Side-chain changes in a minibinder against a DUF4843 domain-containing protein

The starting design was an 89-residue minibinder with four helices, and its target was a bacterial DUF4843 domain-containing protein.

Target sequence: MKKTLYFVLSVILLTHTACFKDPEVLYSGPAVVEFNAAIVAGAPVSFPTINVNNGAGDIFARVNLVGEQRPNDVTILYRVDPTRTTAVEGTHYQLLNKVGSNGSFVIPANRSTAECGVRILQSAPSPGNAVLLVLELLGTEDGSIKASENYKRLTYRIML

Starting binder sequence: GPLSLQEQIEIMEKLIQKQVKKLTPEQKELYNEIVKLAEEIAEELDVEEKSGKVAAKYLALLILRNGIKNEEEKKDFIRNSIENMLAAQ

This is the structural model for those sequences.
Amino acid sequence: MKKTLYFVLSVILLTHTACFKDPEVLYSGPAVVEFNAAIVAGAPVSFPTINVNNGAGDIFARVNLVGEQRPNDVTILYRVDPTRTTAVEGTHYQLLNKVGSNGSFVIPANRSTAECGVRILQSAPSPGNAVLLVLELLGTEDGSIKASENYKRLTYRIML
Amino acid sequence: GPLSLQEQIEIMEKLIQKQVKKLTPEQKELYNEIVKLAEEIAEELDVEEKSGKVAAKYLALLILRNGIKNEEEKKDFIRNSIENMLAAQ
């Protein structure tokens, strides 16, 4: 059976996210990082929720760098949003890489994509219940790459 | 009420064409090459033709916006994007 692709319509998305004024410069705005799952929805703002199973193990969210590629590896920070998260670190999840209290991942030199990885732990089953793990991109420590305000959050709904 | 799939496709195509009109001839040539690549990958992933063609155009605009130049990275971006679109159902 053929698969159908759906959009969450966004009249504003293409008018606010791209500027093609110079043929040799395809993007001239400030460099940002965004979740791929957020931008592909086609909406002007998107913070998607992805259902995941208890004990799913290592899972990855793709992150896009929008703007000039860097000649060196770049570390991107992210945090678990404490106001929206109900999952408990060490019980429901672990972050695969950390810098201090933040999660981290690397965009390789001369690339525009990387993966943000978390581990979904096996916790006590509770059918019909779920906990939320909300990831929020922060960009680089020095601020040279910022988080896209409209596409910086992704929620894993962990089904217990 | 919420928009039907056909209404979503029609509006999305209009937005895409508005952006394509802003492209230089050189950028439009690159856009068209990426659209063909994305359509091939959508077909490989067994995506329905009509929605696949609209998605391919949107992904081509995103590739231009993001400045992705490497061919293998373009392919990976397209595959991952389609997978994310499917997972969001």

All structures and effects on binding were computed from predicted interfaces, and none was measured.

The binder sat against two regions of the target. Along the target's N-terminal stretch, binder L45, D46 and E48 formed backbone hydrogen bonds with target K3, while binder M12, V47, V54, I82, M85 and L86 gathered around target L5, F7 and L9. On the folded body of the target, binder Y58 and L62 met the short helix carrying I39 and V40, and binder R65 formed a salt bridge with target E34. The binder's fourth helix also reached target N36, R62 and R111 to T113. This design was the first baseline, meaning the best design so far, on which each new variant was built.

1. For the G67A variant, the predicted strength of binding shrank. Binder G67, in the loop after the third helix, had only grazed target Q69 and S112. Alanine gained a backbone hydrogen bond to Q69, but elsewhere binder Y58 lost contact with target F7. Glycine allows backbone shapes that alanine disfavors, which may have mattered in this loop, though the contacts alone did not explain the loss. Glycine stayed.

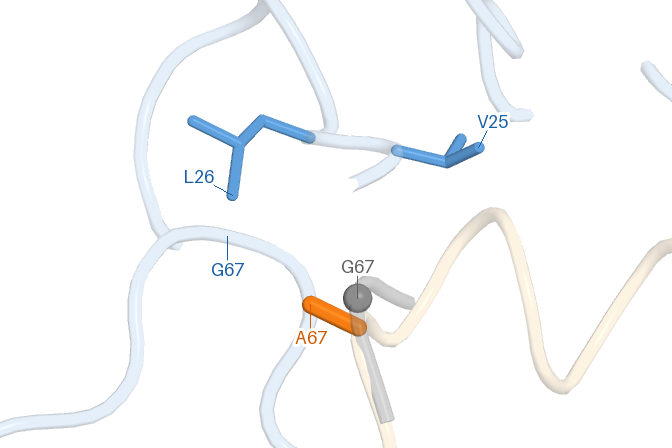
G67A, with the old residue in gray, the new side chain in orange, and target V25, L26 and G67 in blue. Throughout, dashed lines are the polar contacts of just the one model drawn; some don't hold up in repeat predictions, and the text doesn't count them.

2. Binding after M85E was predicted to be far worse than that of the baseline. Binder M85, on the fourth helix, had nestled against target L5, F7 and V40, bridging the N-terminal stretch and the folded body. With glutamate there, the binder could not be placed reliably on the target. A likely reason was the cost of burying a charge among nonpolar side chains. The mutation was dropped.

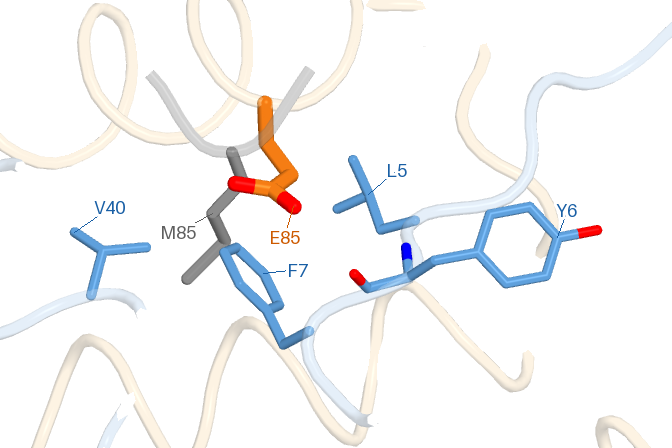
M85E with target L5, Y6, F7 and V40.

3. With Y58F/Q89N, binding was expected to be comparable to the baseline's. Binder Y58, on the third helix, had touched target F7, V40 and G42 and hydrogen-bonded to the I39 backbone. Phenylalanine, lacking the hydroxyl, lost that bond and rested against target V11 and V40. At the binder's C-terminus, the shorter N89 kept glutamine's hydrogen bond to the target T4 backbone and its contact with Y6. New contacts elsewhere, including binder L23 with target L26, may have offset the losses. Neither mutation was kept.

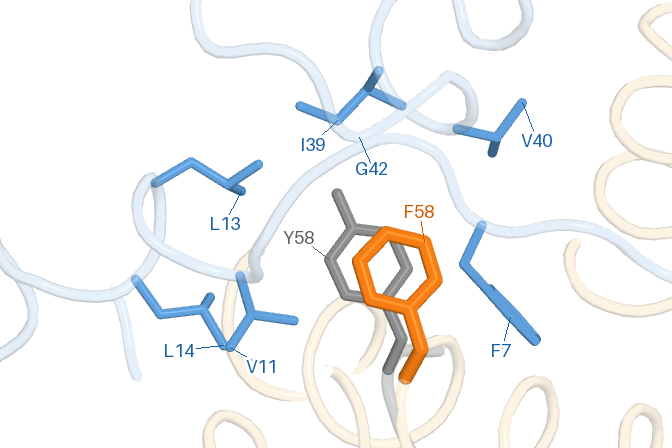
Y58F with target F7, V11, I39, V40 and G42 among the residues drawn.

4. In the predictions, Q8M appeared to be neutral. Binder Q8, on the first helix, had hydrogen-bonded to the backbone of target F7 and touched L9. Methionine gave up the bond and lay against target V8 and L9, so added nonpolar contact plausibly made up for the lost polar one. The baseline was unchanged.

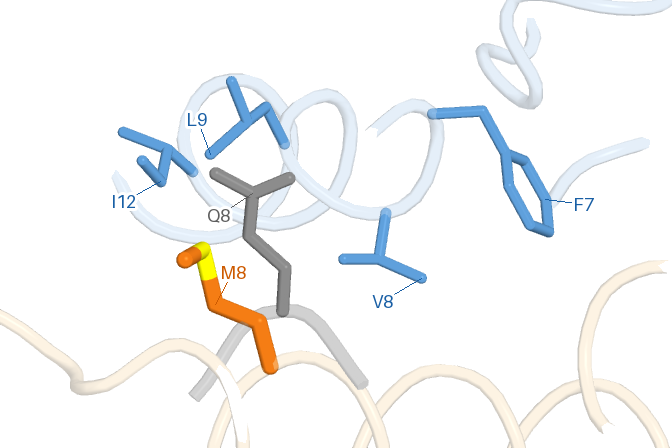
Q8M with target F7, V8, L9 and I12.

5. For R65S, the computed result was a large loss in binding relative to the baseline. Binder R65, on the third helix, had paired its charge with target E34 and leaned against I39 and V66. Serine is too short to offer the same packing and carries no charge, which probably explained why no dependable binding arrangement emerged. Arginine was retained.

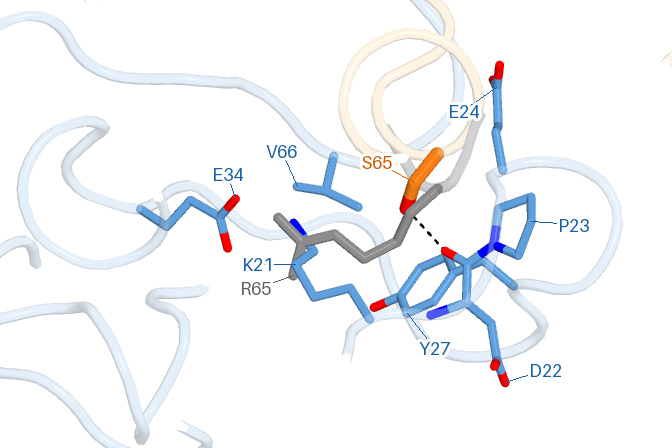
R65S with target K21 to E24, Y27, E34 and V66.

6. For the N66I variant, the predicted strength of binding grew. Binder N66, at the end of the third helix, had only skimmed target E34, N64 to G67, and S112. Isoleucine settled against target N64 and made a main-chain hydrogen bond with target G67. Its branched, nonpolar side chain may have seated the helix end closely enough for the backbones to pair. Nearby, binder K69 and N70 gained contacts with target Q69 and R111 respectively, although binder Y58 lost its bond to target I39. N66I was carried forward as the new baseline.

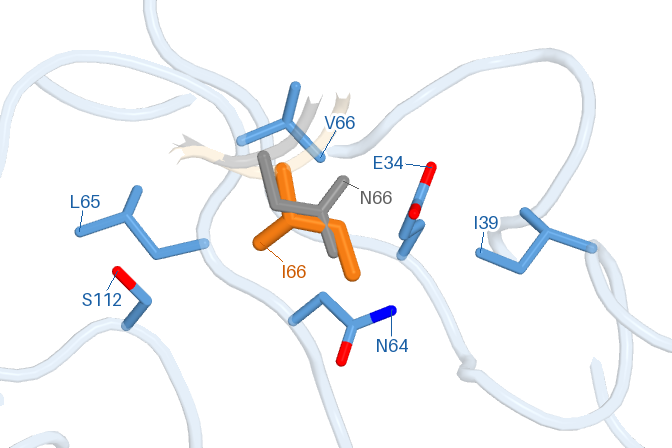
N66I with target E34, I39, N64, L65, V66 and S112.

7. Modelled binding after I66R/L86I was far worse than that of the baseline. Binder I66 had engaged target N64 and G67, and binder L86, on the fourth helix, had touched target K3 and L5. The variant had no trustworthy placement. A long, charged arginine may have fitted poorly at 66, or isoleucine's branching near the backbone may have disturbed packing at 86, but the two effects could not be separated. Both mutations were discarded.

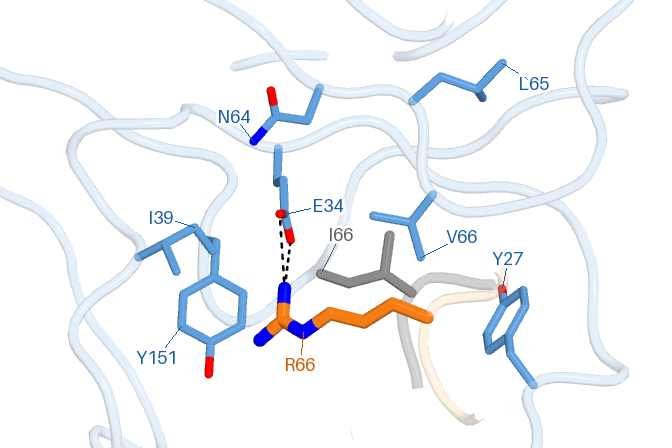
I66R with target Y27, E34, I39, N64, L65, V66 and Y151.

8. With I16R/K69L, binding was expected to be poorer. Binder I16, on the first helix, had brushed target L14, whereas arginine found no lasting partner. In the binder's loop, L69 touched target Q69 as lysine had. Elsewhere, binder Y58 regained its bond to target I39 but left L13, and binder M12 left target S10. These mixed changes offered no clear cause, and the N66I baseline stood.

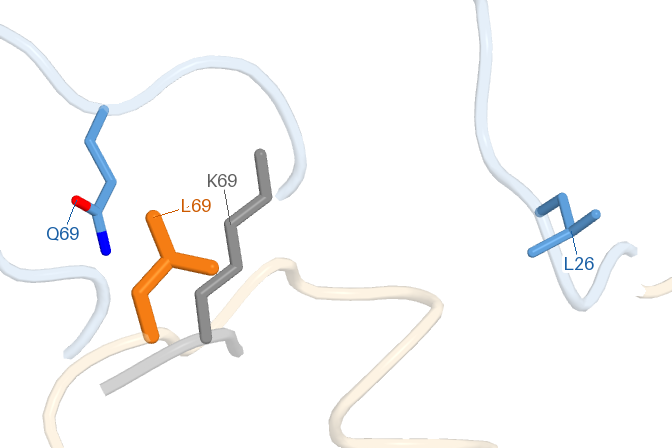
K69L with target L26 and Q69.

9. In the predictions, E26K/L62N appeared to boost binding greatly. Binder position 26, on the second helix, had no persistent target contact with either charge. On the third helix, L62 had only lightly met target L13, I39 and V40, while N62 rested against I39. One turn away, binder Y58 left target L13, recovered its hydrogen bond to the I39 backbone, and gained contacts with V40 and G42. Asparagine may have let this helix sit more snugly, but the charge reversal could also have contributed, and neither mutation was tested alone. Both joined N66I in the baseline.

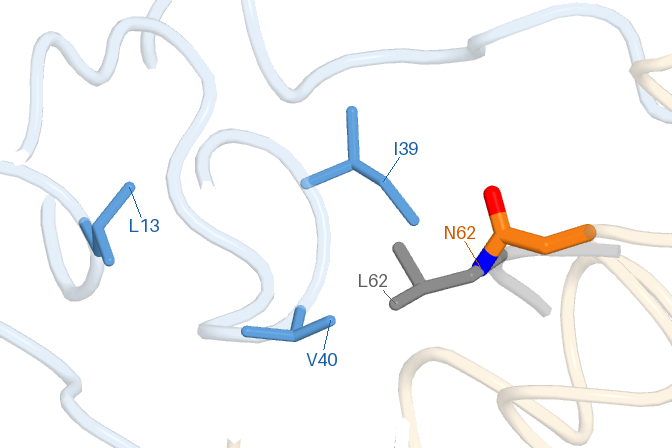
L62N with target L13, I39 and V40.

10. For E72D, the computed result was binding on par with the baseline. Neither acid at this position on the binder's fourth helix held a contact with the target, so shortening the side chain while keeping its charge presumably changed little. The mutation was not adopted.

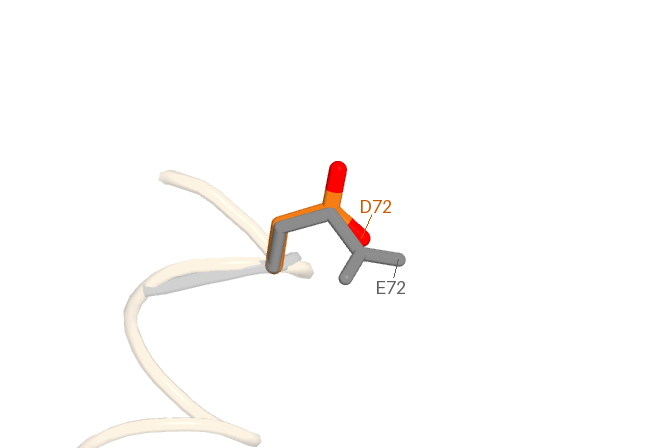
E72D, with no target residue near enough to be drawn.

11. For the R65E/L86E variant, the predicted strength of binding shrank sharply. In the baseline, binder R65 had a salt bridge to target E34, a contact with V66 and a main-chain hydrogen bond with V25. Glutamate, possibly repelled by E34, engaged target H16 instead. Binder E86 formed a salt bridge with target K3 but lost leucine's contact with L5. Either mutation could have done the damage, although R65S had already pointed to the value of the arginine. Neither was kept.

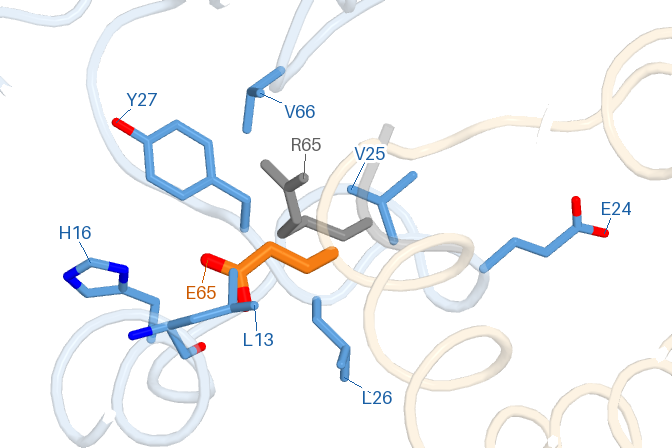
R65E with target L13, H16, E24 to Y27, and V66.

12. Binding after N70Q was predicted to be far worse than that of the baseline. Binder N70, in the loop before the fourth helix, had lain against target R111, and with glutamine the complex could not be modelled with confidence. That contact hardly explained so large an effect from one extra methylene group. Asparagine often caps the start of a helix, a job glutamine does poorly, but such a role here remained conjecture. Asparagine stayed.

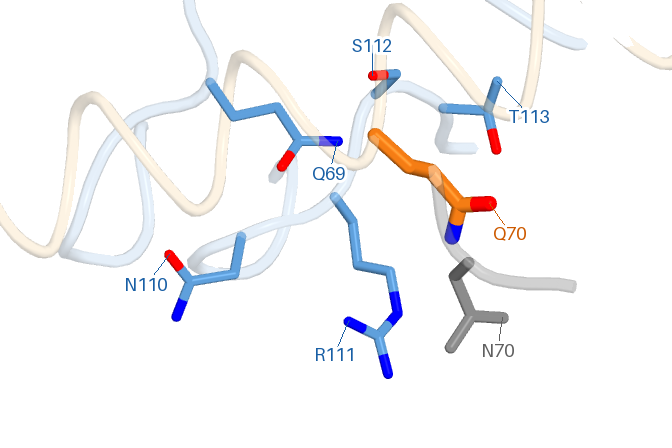
N70Q, overlaid on the baseline's pose, with target Q69 and N110 to T113.

13. With E13N, binding was expected to be much the same. Binder position 13, on the first helix, had no sustained target contact before or after, which probably made its charge dispensable. A new contact between binder L64 and target L26 brought no evident benefit, and the baseline was retained.

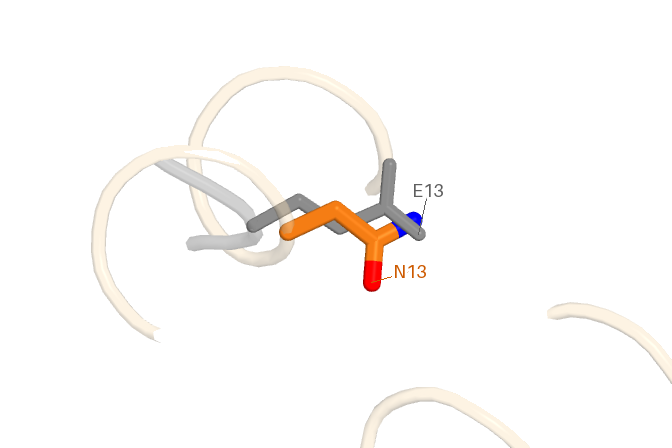
E13N, with no target residue within drawing range.

14. In the predictions, M85Q appeared to compromise binding. Binder M85 had touched target L5 and V40. Glutamine kept L5, gained F7 and hydrogen-bonded to the Y6 backbone, but left V40. Binder Q8 and L45 also lost their hydrogen bonds to target F7 and K3 respectively, and binder V54 parted from F7. Together with M85E, this suggested a site that preferred a nonpolar side chain and tolerated a neutral amide better than a charge. Methionine was kept.

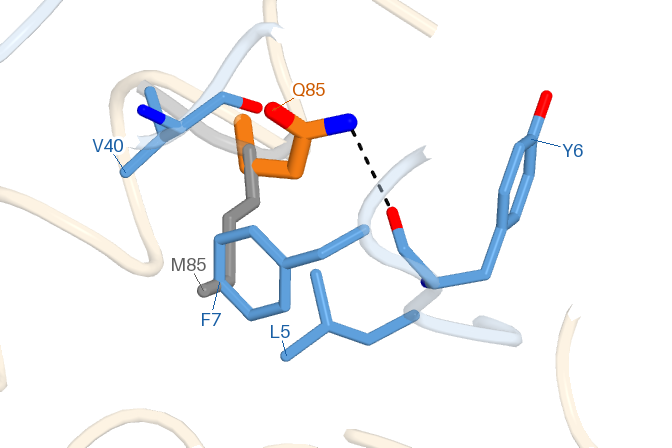
M85Q with target L5, Y6, F7 and V40.

15. For G1S/N70Q, the computed result was a large loss in binding relative to the baseline. Binder G1, at the N-terminus, had made no regular target contact, while binder N70 had touched target R111. The variant again lacked a reliable placement. Because N70Q alone had done the same to this baseline, it was the likely cause. The pair was rejected.

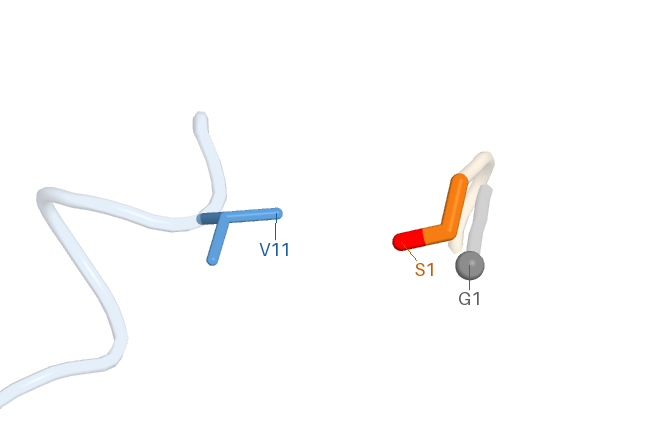
G1S, overlaid on the baseline's pose, with target V11.

The best design overall carried E26K/L62N/N66I. Its interface was modelled with confidence, and it was predicted to bind far better than the starting design.

Final binder sequence: GPLSLQEQIEIMEKLIQKQVKKLTPKQKELYNEIVKLAEEIAEELDVEEKSGKVAAKYLALNILRIGIKNEEEKKDFIRNSIENMLAAQ

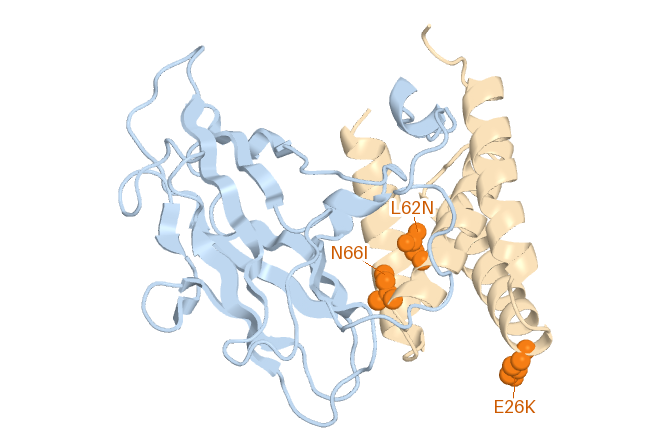
The whole final complex, with the target in pale blue, the binder in pale orange, and the side chains changed by E26K/L62N/N66I as orange spheres.

The predictions favored a binder that held both the target's N-terminal stretch and its folded body. Along the stretch, that meant backbone hydrogen bonds to target K3 and nonpolar side chains around L5 and F7, notably methionine at binder 85, which also reached target V40. On the body, they favored arginine at binder 65 opposite target E34, isoleucine at binder 66 against target N64 and V66, and an aromatic ring at binder 58 beside target V40. Asparagine at binder 62, against target I39, was favored in combination with lysine at binder 26. The binder's loop after the third helix fared best with G67 and N70, while positions 8, 13 and 72 tolerated the substitutions tried. The changes to avoid, by these predictions, were a polar or charged residue at 85, removal of the arginine at 65, and even modest enlargement at 67 or 70.